# A minibinder at the strand and helix surface of adenosylhomocysteine nucleosidase

The surface covered by the binder comprised a β-strand, an adjacent C-terminal helix and nearby loops of adenosylhomocysteine nucleosidase from an Oscillospiraceae bacterium. The 66-residue minibinder paired its third strand with the target's strand and laid its own helix against the target's helix. All structures and binding outcomes described here came from computational prediction, not from measurement.

Target sequence: MGIAGGIAKDLHTLDVVIGGEVFYHDYTPDTLLKKYYPFQNRYTCDKKLQGIASSVCRSTPEVAHFRIGNIASGDCFVEAKDTKDHIREDLDGVCCEMEGAAIGHTCYLNKVPFLIVRCISDLADEDAPMAYDEFEKKASILSNHVVEGILKAI

Starting binder sequence: MERRRFRLELFPVSEDEARLIAIRLGPPPPVISVSIPNAPRSRRRYLEELQRLLERSGIEVEAELV

Co-folded model of the target and the binder:
């Protein structure tokens, strides 16, 4: 089972999320994050980079659907419905993974602009299953083109 | 004049997923992280193909498989 990616109901396997904000969803959060600099648990991806990535996705045929959205990060996989509902409804997250907020946190502390881009990999969808080999092939081609486009623009 | 130059690091984060981190070498040094499928037999091939693609576009690449 891959990392569960999609939280928003409009996201399907191979869709791309360009990070708006990245945030920790599972820290005992108020106590720890409030007590230490920078006193926040959400970090904004660079707006110029978001725009570049959007432009690249629009011009990349392999990307059928993409959006800017907020990415939840945690130390464990998000599989519980209640947790997914909380992320979507209360925290405004559209997908989840495990490292985006940590990357954003570190970049923020070092004053480095950053961008997080994620490809949705919900391979357990019974209504539209995709074999891992098919996903891996398509996602690898997609990510190559998206990365190339972004790096050529910056 | 100065050619764009990037460091790429690719590392596994789970059985099914890897992370590509791309850092532009030189100021300012933006960091870009992208999800990549983690196929154990193909991580090196993926990175080599991406490096070749970027170098054909005139981008210098330092690549590391972690």
């Amino acid at each position: 089972m891959g990392i569960a990616g999609g939280i928003a109901k409009d996201l399907h396997t191979l869709d791309v999320v360009i990070g708006g904000e990245v945030f920790y969803h599972d820290y005992t959060p108020d106590t720890l994050l409030k007590k230490y600099y920078p006193f926040q648990n959400r970090y904004t991806c660079d707006k110029k980079l978001q725009g570049i990535a959007s432009s690249v996705c629009r011009s990349t045929p392999e990307v059928a659907h993409f959006r800017i959205g907020n990415i939840a990060s945690g130390d464990c996989f998000v599989e519980a419905k209640d947790t997914k509902d909380h992320i979507r409804e209360d925290l405004d997250g559209v997908c989840c993974e495990m490292e985006g907020a940590a990357i954003g946190h570190t970049c923020y502390l070092n004053k480095v602009p950053f961008l997080i881009v994620r490809c949705i990999s919900d391979l357990a969808d019974e209504d539209a299953p995709m074999a891992y080999d098919e996903f891996e092939k398509k996602a690898s081609i997609l990510s190559n083109h998206v990365v190339e486009g972004i790096l050529k623009a910056i | 004049m100065e050619r764009r130059r990037f460091r790429l690091e690719l590392f596994p984060v789970s059985e099914d997923e890897a992370r590509l981190i791309a850092i532009r070498l030189g100021p300012p040094p933006p960091v870009i992280s992208v999800s990549i499928p983690n196929a154990p037999r193909s991580r090196r091939r993926y990175l080599e193909e991406l490096q070749r693609l970027l170098e054909r576009s005139g981008i210098e690449v330092e690549a590391e498989l972690v």

Each candidate was made from the working design, the best sequence up to that point, and compared with it. Mutations always refer to the binder.

## The helix face and the paired strand

The first candidate combined p.Leu8Arg and p.Leu54Arg, and its predicted grip on the target loosened greatly. Leu8, in the binder's first strand, had grazed target Leu151, while Leu54, in its helix, had rested against target Glu148 and Leu151. No reliable pose emerged for the variant. Placing charges near a hydrophobic side chain was probably costly, but this pair could not reveal which mutation mattered.

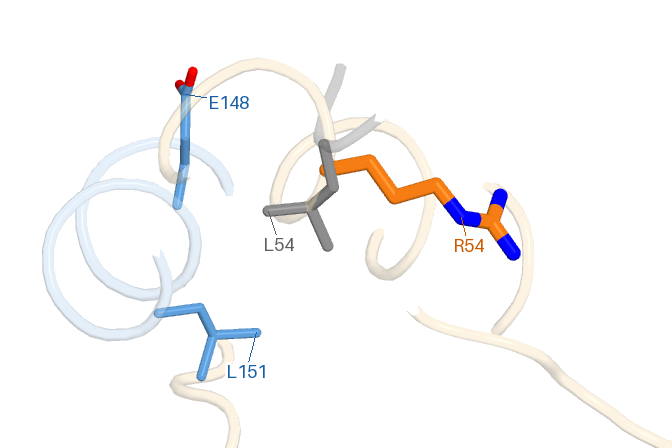
The p.Leu54Arg site, overlaid on the earlier pose beside target Glu148 and Leu151, with the old side chain gray, the new one orange and target residues blue. Here and below, any dashes link polar atoms that lie close in one sampled model; a bond that most other predictions lack is treated as absent in the text.

Together, p.Asp16Tyr and p.Ser35Glu made the binder stick more tightly in the model. In a binder loop, Tyr16 retained the aspartate's contact and backbone hydrogen bond with target Tyr132. In the third strand, Glu35 kept the backbone pairing with target Val117 and added a salt bridge to Arg118, despite lying near the like-charged Glu97. Binder Glu17 also bridged to that arginine, while binder Ser33 lost its hydrogen bonds to it. Neither mutation could be credited alone, and both entered the working design.

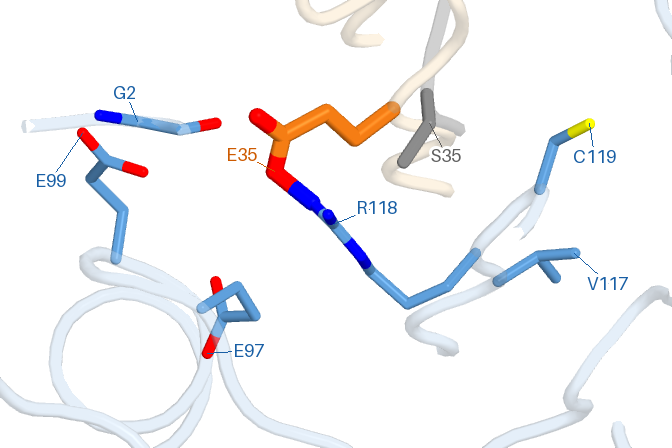
The p.Ser35Glu site with target Glu97, Val117 and Arg118.

Where p.Leu53Arg was introduced, predicted affinity climbed. Leucine at this helix position had simply leaned against target Glu148; arginine preserved the contact and added a salt bridge. A long, positively charged side chain appeared to suit the acidic neighbor better, and the mutation was carried forward.

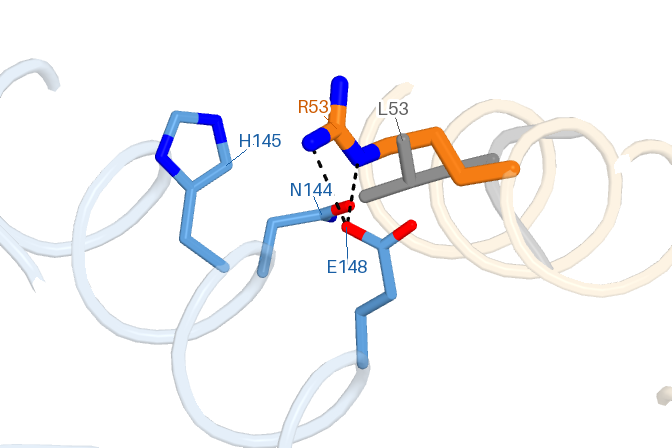
The p.Leu53Arg site with target Asn144, His145 and Glu148.

The p.Ile32Phe candidate showed a predicted loss of affinity. In the working design, this third-strand isoleucine nestled among target Leu49, Leu115, Ile150 and Ile154. Phenylalanine reached Val117 and Val147 but gave up Leu49 and Ile154, suggesting that shape mattered in this pocket as well as hydrophobicity.

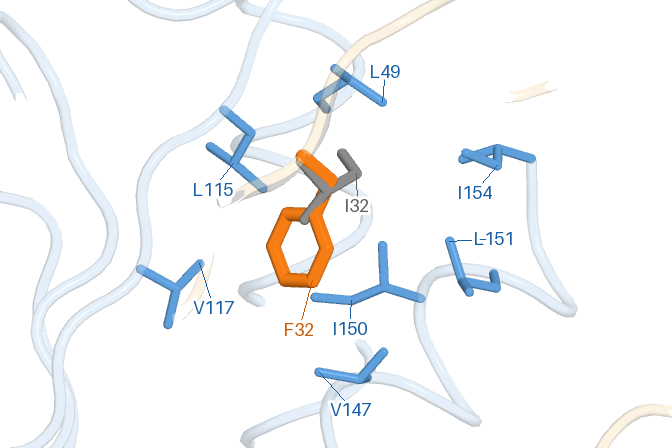
The p.Ile32Phe site among target Leu49, Leu115, Val117, Val147, Ile150 and Ile154.

Evaluation of p.Leu54Ala suggested much poorer binding. No dependable pose was obtained once the leucine lying against target Glu148 and Leu151 was cut back to a methyl group. Alanine generally suits helices, so the missing hydrophobic bulk was the likelier cause.

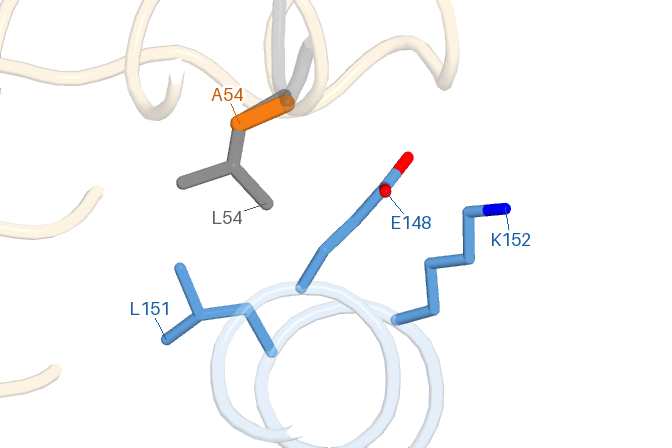
The p.Leu54Ala site with target Glu148, Leu151 and Lys152.

## The flanking loops

With p.Ala39Pro, the modelled grip neither tightened nor loosened. Ala39, in the loop after the binder's third strand, had formed a backbone hydrogen bond to target Glu136. Proline, which has no amide hydrogen to donate, instead rested against Tyr132 and Glu136. The exchange seemed roughly even, and alanine was retained.

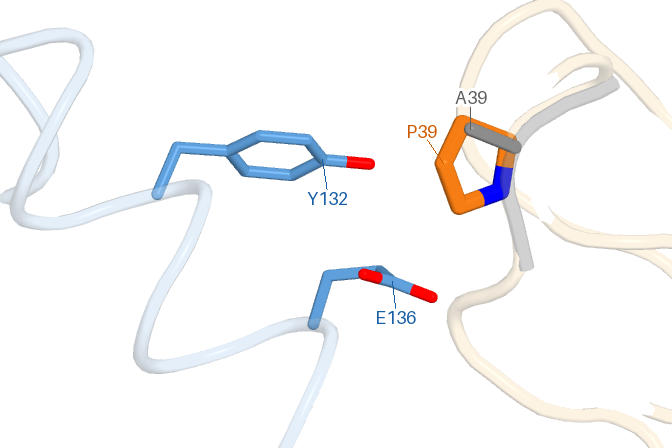
The p.Ala39Pro site with target Tyr132 and Glu136.

In short, p.Arg4Tyr was predicted to make the binder stick less tightly. Arg4, near the binder's N-terminus, had hydrogen-bonded to the backbone of target Leu151, Lys152 and Ile154, whereas tyrosine only brushed Ile154. Binder Ile32 also lost much of its packing. Arginine probably suited this spot because carbonyl groups exposed at the end of a helix readily accept its hydrogen bonds.

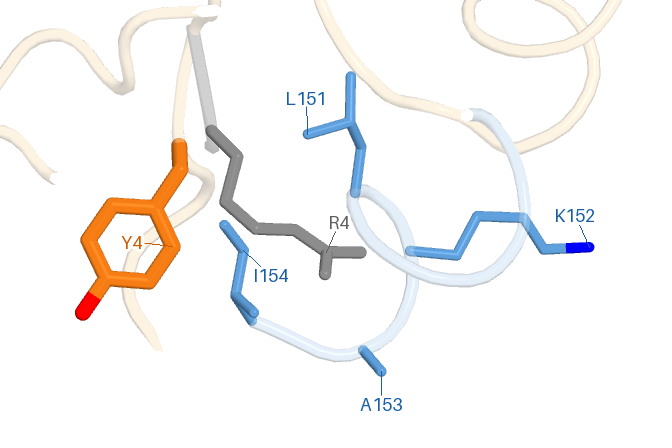
The p.Arg4Tyr site beside target residues Leu151 to Ile154.

## The hydrophobic center and its margins

When p.Val34Trp and p.Tyr46Ser were made together, predicted affinity fell steeply. Val34, in the third strand, had fitted against target Val117 and Val147; tryptophan extended further, to Val16, Leu142, Ser143 and Val146. In the binder's helix, Ser46 still hydrogen-bonded to target Asn144 but lacked the tyrosine's packing along Ser140, Ser143 and Asn144. Crowding at one site or lost coverage at the other could have been responsible, and the tryptophan's wider reach did not rescue the pair.

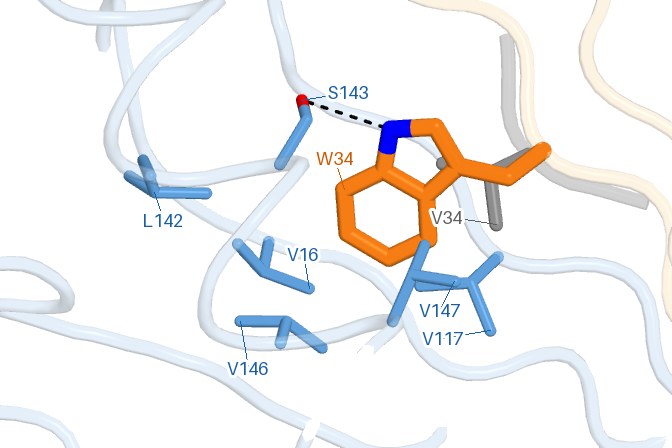
The p.Val34Trp site with target Val16, Val117, Leu142, Ser143, Val146 and Val147.

On its own, p.Leu54Arg gave a large predicted loss of affinity. The leucine's contacts with target Glu148 and Leu151 gave way to a model with no trustworthy pose. This mutation was thus sufficient to explain the first candidate, leaving the effect of p.Leu8Arg unknown. Although arginine had helped at neighboring position 53, position 54 apparently needed a nonpolar side chain of adequate size.

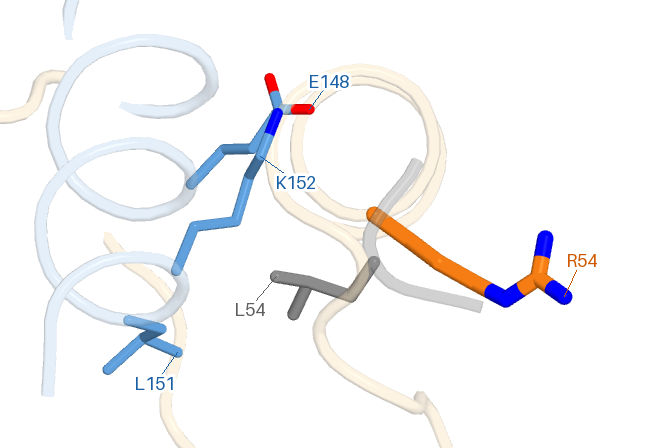
The p.Leu54Arg site, overlaid on the earlier pose, with target Glu148, Leu151 and Lys152.

The calculation for p.Leu50Phe pointed to far weaker binding. Leu50, a helical turn before Leu54, had lain against target Asn144, Val147 and Glu148, and the variant could not be placed with confidence. A rigid aromatic ring may have been too bulky for the space between the helices.

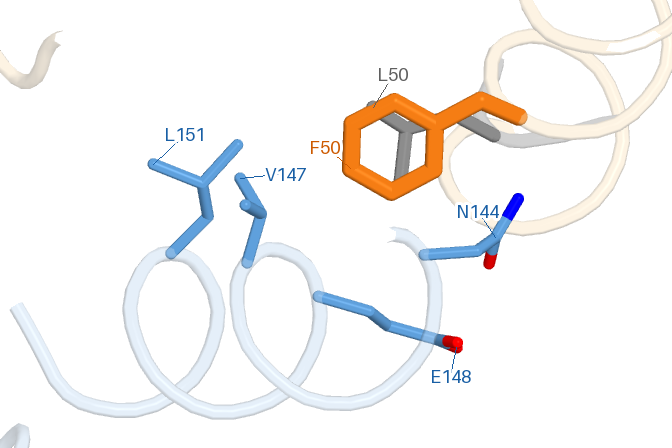
The p.Leu50Phe site with target Asn144, Val147, Glu148 and Leu151.

The grip of the candidate carrying p.Pro30Tyr and p.Glu49His was predicted to slacken sharply. At the start of the third strand, proline had touched target Leu49, whereas tyrosine met Ile154. In the binder's helix, Glu49 had only skimmed target Asn144, and histidine made no lasting contact. Binder Tyr16 also lost its interactions with target Ile3 and Tyr132, suggesting a wider disturbance that could not be assigned to either mutation.

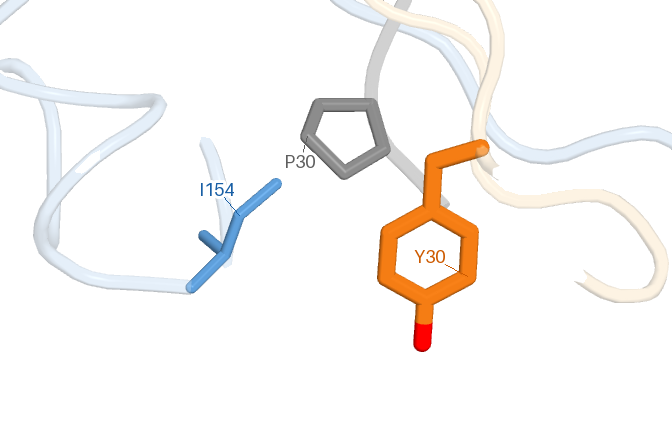
The p.Pro30Tyr site near target Ile154, with the old binder overlaid on the new pose.

Put simply, p.Ile32Val left the binder sticking far less tightly in the prediction. Valine lost the isoleucine's hold on target Leu49, Leu115, Ile150 and Ile154 and touched Leu151 instead. The binder shifted, with its Ile23 now pairing with the backbone of target Leu115. Since both a larger and a smaller hydrophobic residue had fared worse, isoleucine seemed to match the pocket closely and help fix the strand in place.

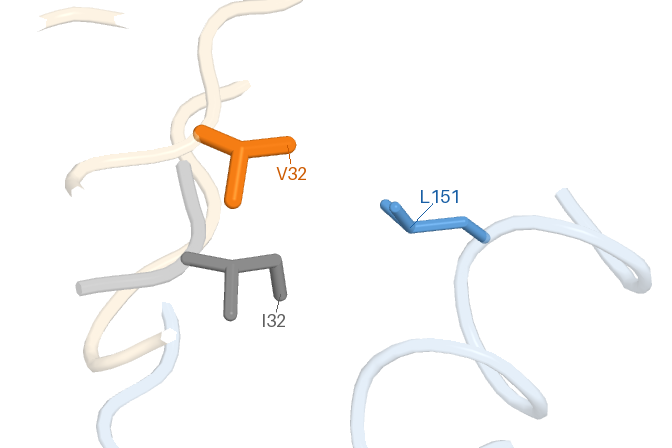
The p.Ile32Val site near target Leu151, with the old binder overlaid on the new pose.

With p.Val34Lys in place, computed affinity dropped markedly. Valine had sat against target Val117 and Val147, and lysine yielded no credible pose. Burying a charge between these nonpolar residues was probably unfavorable. Together with the earlier tryptophan candidate, this was consistent with a site suited to a compact hydrophobic residue.

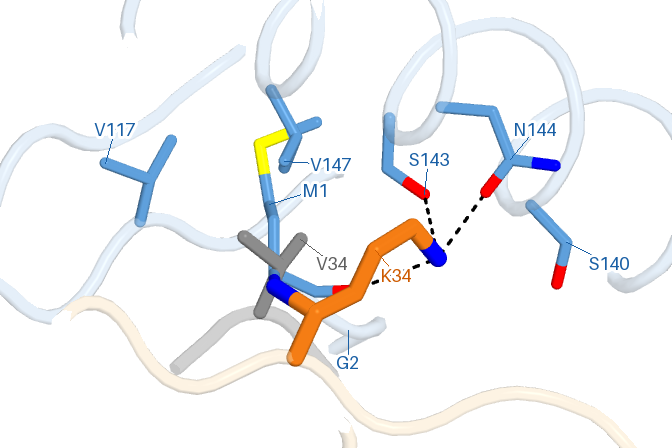
The p.Val34Lys site with target Val117, Ser143, Asn144 and Val147.

The p.Pro30Ile candidate brought a predicted gain in affinity. Isoleucine touched target Leu49, as proline had, while binder Arg53 gained a hydrogen bond to target Asn144 and binder Ser57 lost its packing against Lys152. The contacts did not clearly explain the gain, although a β-branched residue may have suited the strand better than proline. The mutation joined the working design.

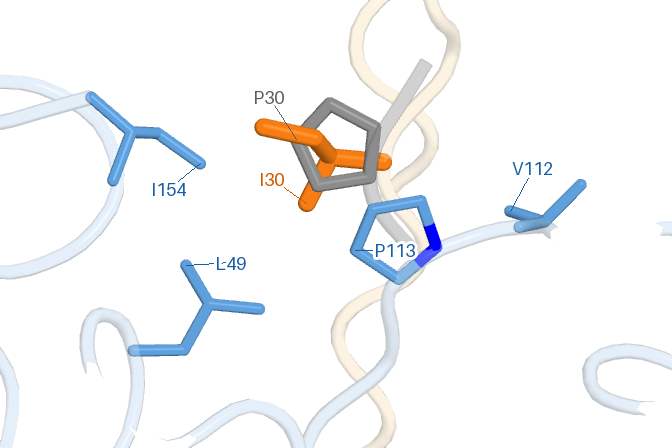
The p.Pro30Ile site with target Leu49, Val112, Pro113 and Ile154.

## Charged and polar positions around the center

Modelling p.Ala39Arg with p.Leu54Glu suggested much poorer binding. In the loop, Arg39 added a salt bridge to the alanine's contact with target Glu136. In the helix, Glu54 still touched target Glu148 and Leu151, but set a carboxylate beside an acidic and a hydrophobic residue. Earlier results at position 54 made this the likelier cause, although the two mutations were not separated.

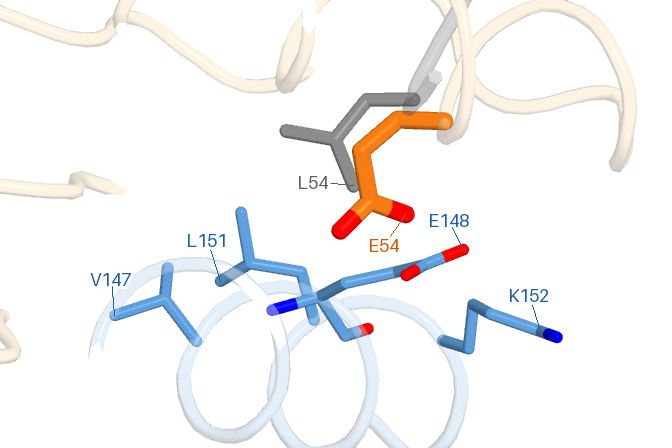
The p.Leu54Glu site with target Val147, Glu148, Leu151 and Lys152.

The predicted grip of the p.Glu35Thr variant was essentially unchanged. Threonine kept the strand pairing with target Val117 and rested against Arg118, giving up both the salt bridge to that arginine and the close approach to the like-charged Glu97. Lost attraction and relieved repulsion may have cancelled out. Glu35 was retained, though its charge appeared dispensable.

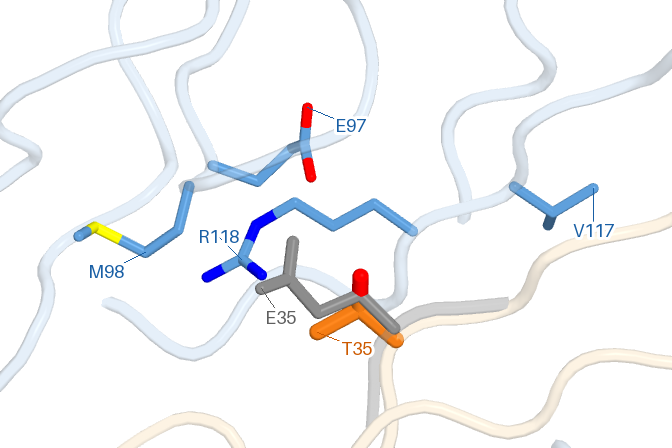
The p.Glu35Thr site with target Glu97, Met98, Val117 and Arg118.

According to the model, p.Tyr46Phe made the binder stick about as well as before. Phenylalanine lost the hydroxyl group and the hydrogen bond to target Ser143, but its ring lay along Ser140, Ser143 and Asn144. The ring therefore seemed to matter more than the hydroxyl at this helix position. The working design kept tyrosine.

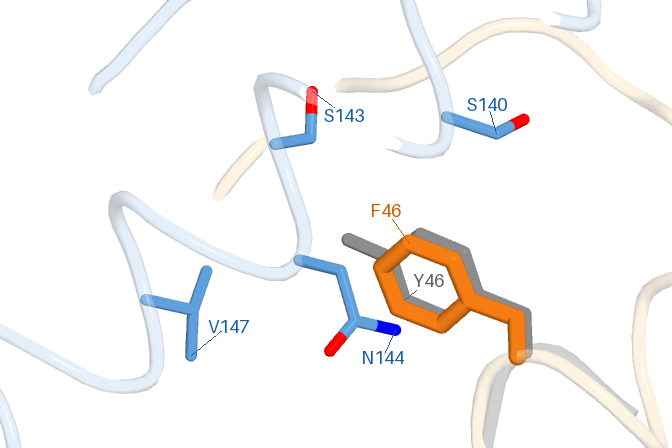
The p.Tyr46Phe site with target Ser140, Ser143, Asn144 and Val147.

Where p.Glu17Thr was made, predicted affinity was roughly preserved. Glu17, in the binder's second strand, had formed a salt bridge with target Arg118, while threonine made only glancing contact with Ile3. The bridge apparently added little, perhaps because binder Glu35 also engaged that arginine. The mutation was not adopted.

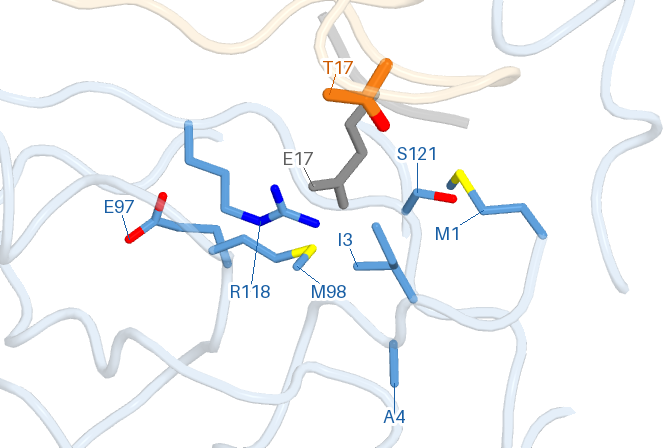
The p.Glu17Thr site with target Ile3, Glu97 and Arg118.

The pairing of p.Glu17Gln and p.Ile32Arg produced a large predicted loss of affinity. Gln17 lacked the bridge to target Arg118 and merely grazed Glu99. Arg32 retained only Ile154 from the isoleucine's pocket, and the binder moved so that its Glu35 paired with the backbone of target Met1 and Gly2. Because threonine had been tolerated at position 17, a charge in the hydrophobic pocket was the more plausible cause, though it was not tested alone.

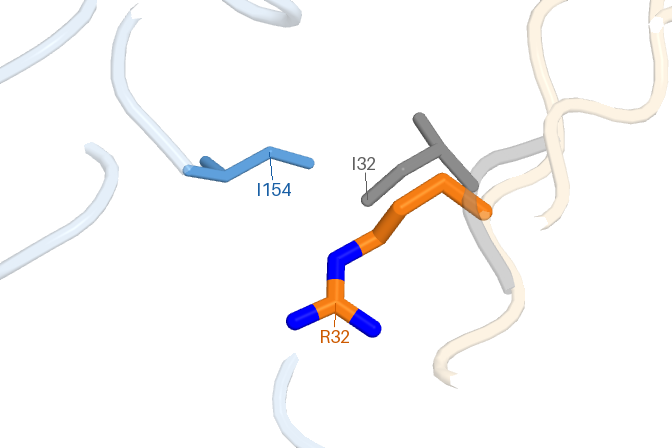
The p.Ile32Arg site near target Ile154, with the old binder overlaid on the new pose.

## The interface as a whole

The best design carried p.Asp16Tyr, p.Pro30Ile, p.Ser35Glu and p.Leu53Arg. It was predicted to bind far better than the starting sequence, and its interface was modelled with confidence.

Final binder sequence: MERRRFRLELFPVSEYEARLIAIRLGPPPIVISVEIPNAPRSRRRYLEELQRRLERSGIEVEAELV

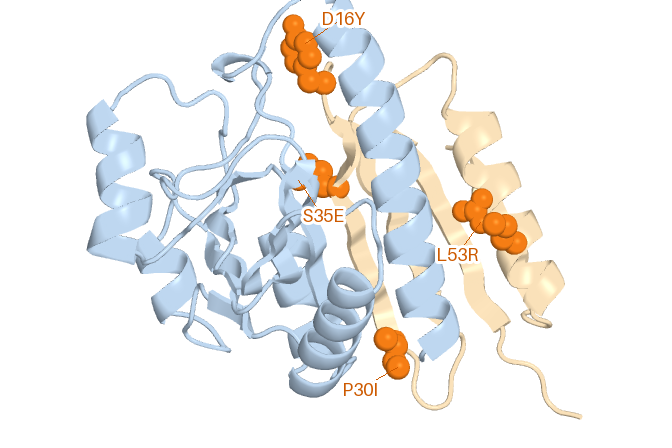
The whole final complex, with the target pale blue, the binder pale orange and side chains that differ from the start shown as orange spheres.

The predictions favored a binder strand paired through its backbone with target Pro113, Leu115 and Val117, supported by closely fitted hydrophobic side chains. They favored isoleucine at binder position 32, in the pocket of target Leu49, Leu115, Ile150 and Ile154, and valine at 34, against target Val117 and Val147. Leucines at 50 and 54 suited the target helix around Val147, Glu148 and Leu151, and isoleucine was preferred to proline at 30.

Around this center, the predictions favored arginine at binder position 53, facing target Glu148, and at position 4, meeting the backbone at the end of the target helix. Either tyrosine or phenylalanine served at 46. Tyr16 and Glu35 helped as a pair, but the salt bridges from positions 17 and 35 could each be given up, and position 39 accepted proline. The changes to avoid were charges or altered side-chain size in the hydrophobic center: every candidate that mutated binder position 32, 34, 50 or 54 was predicted to bind less well.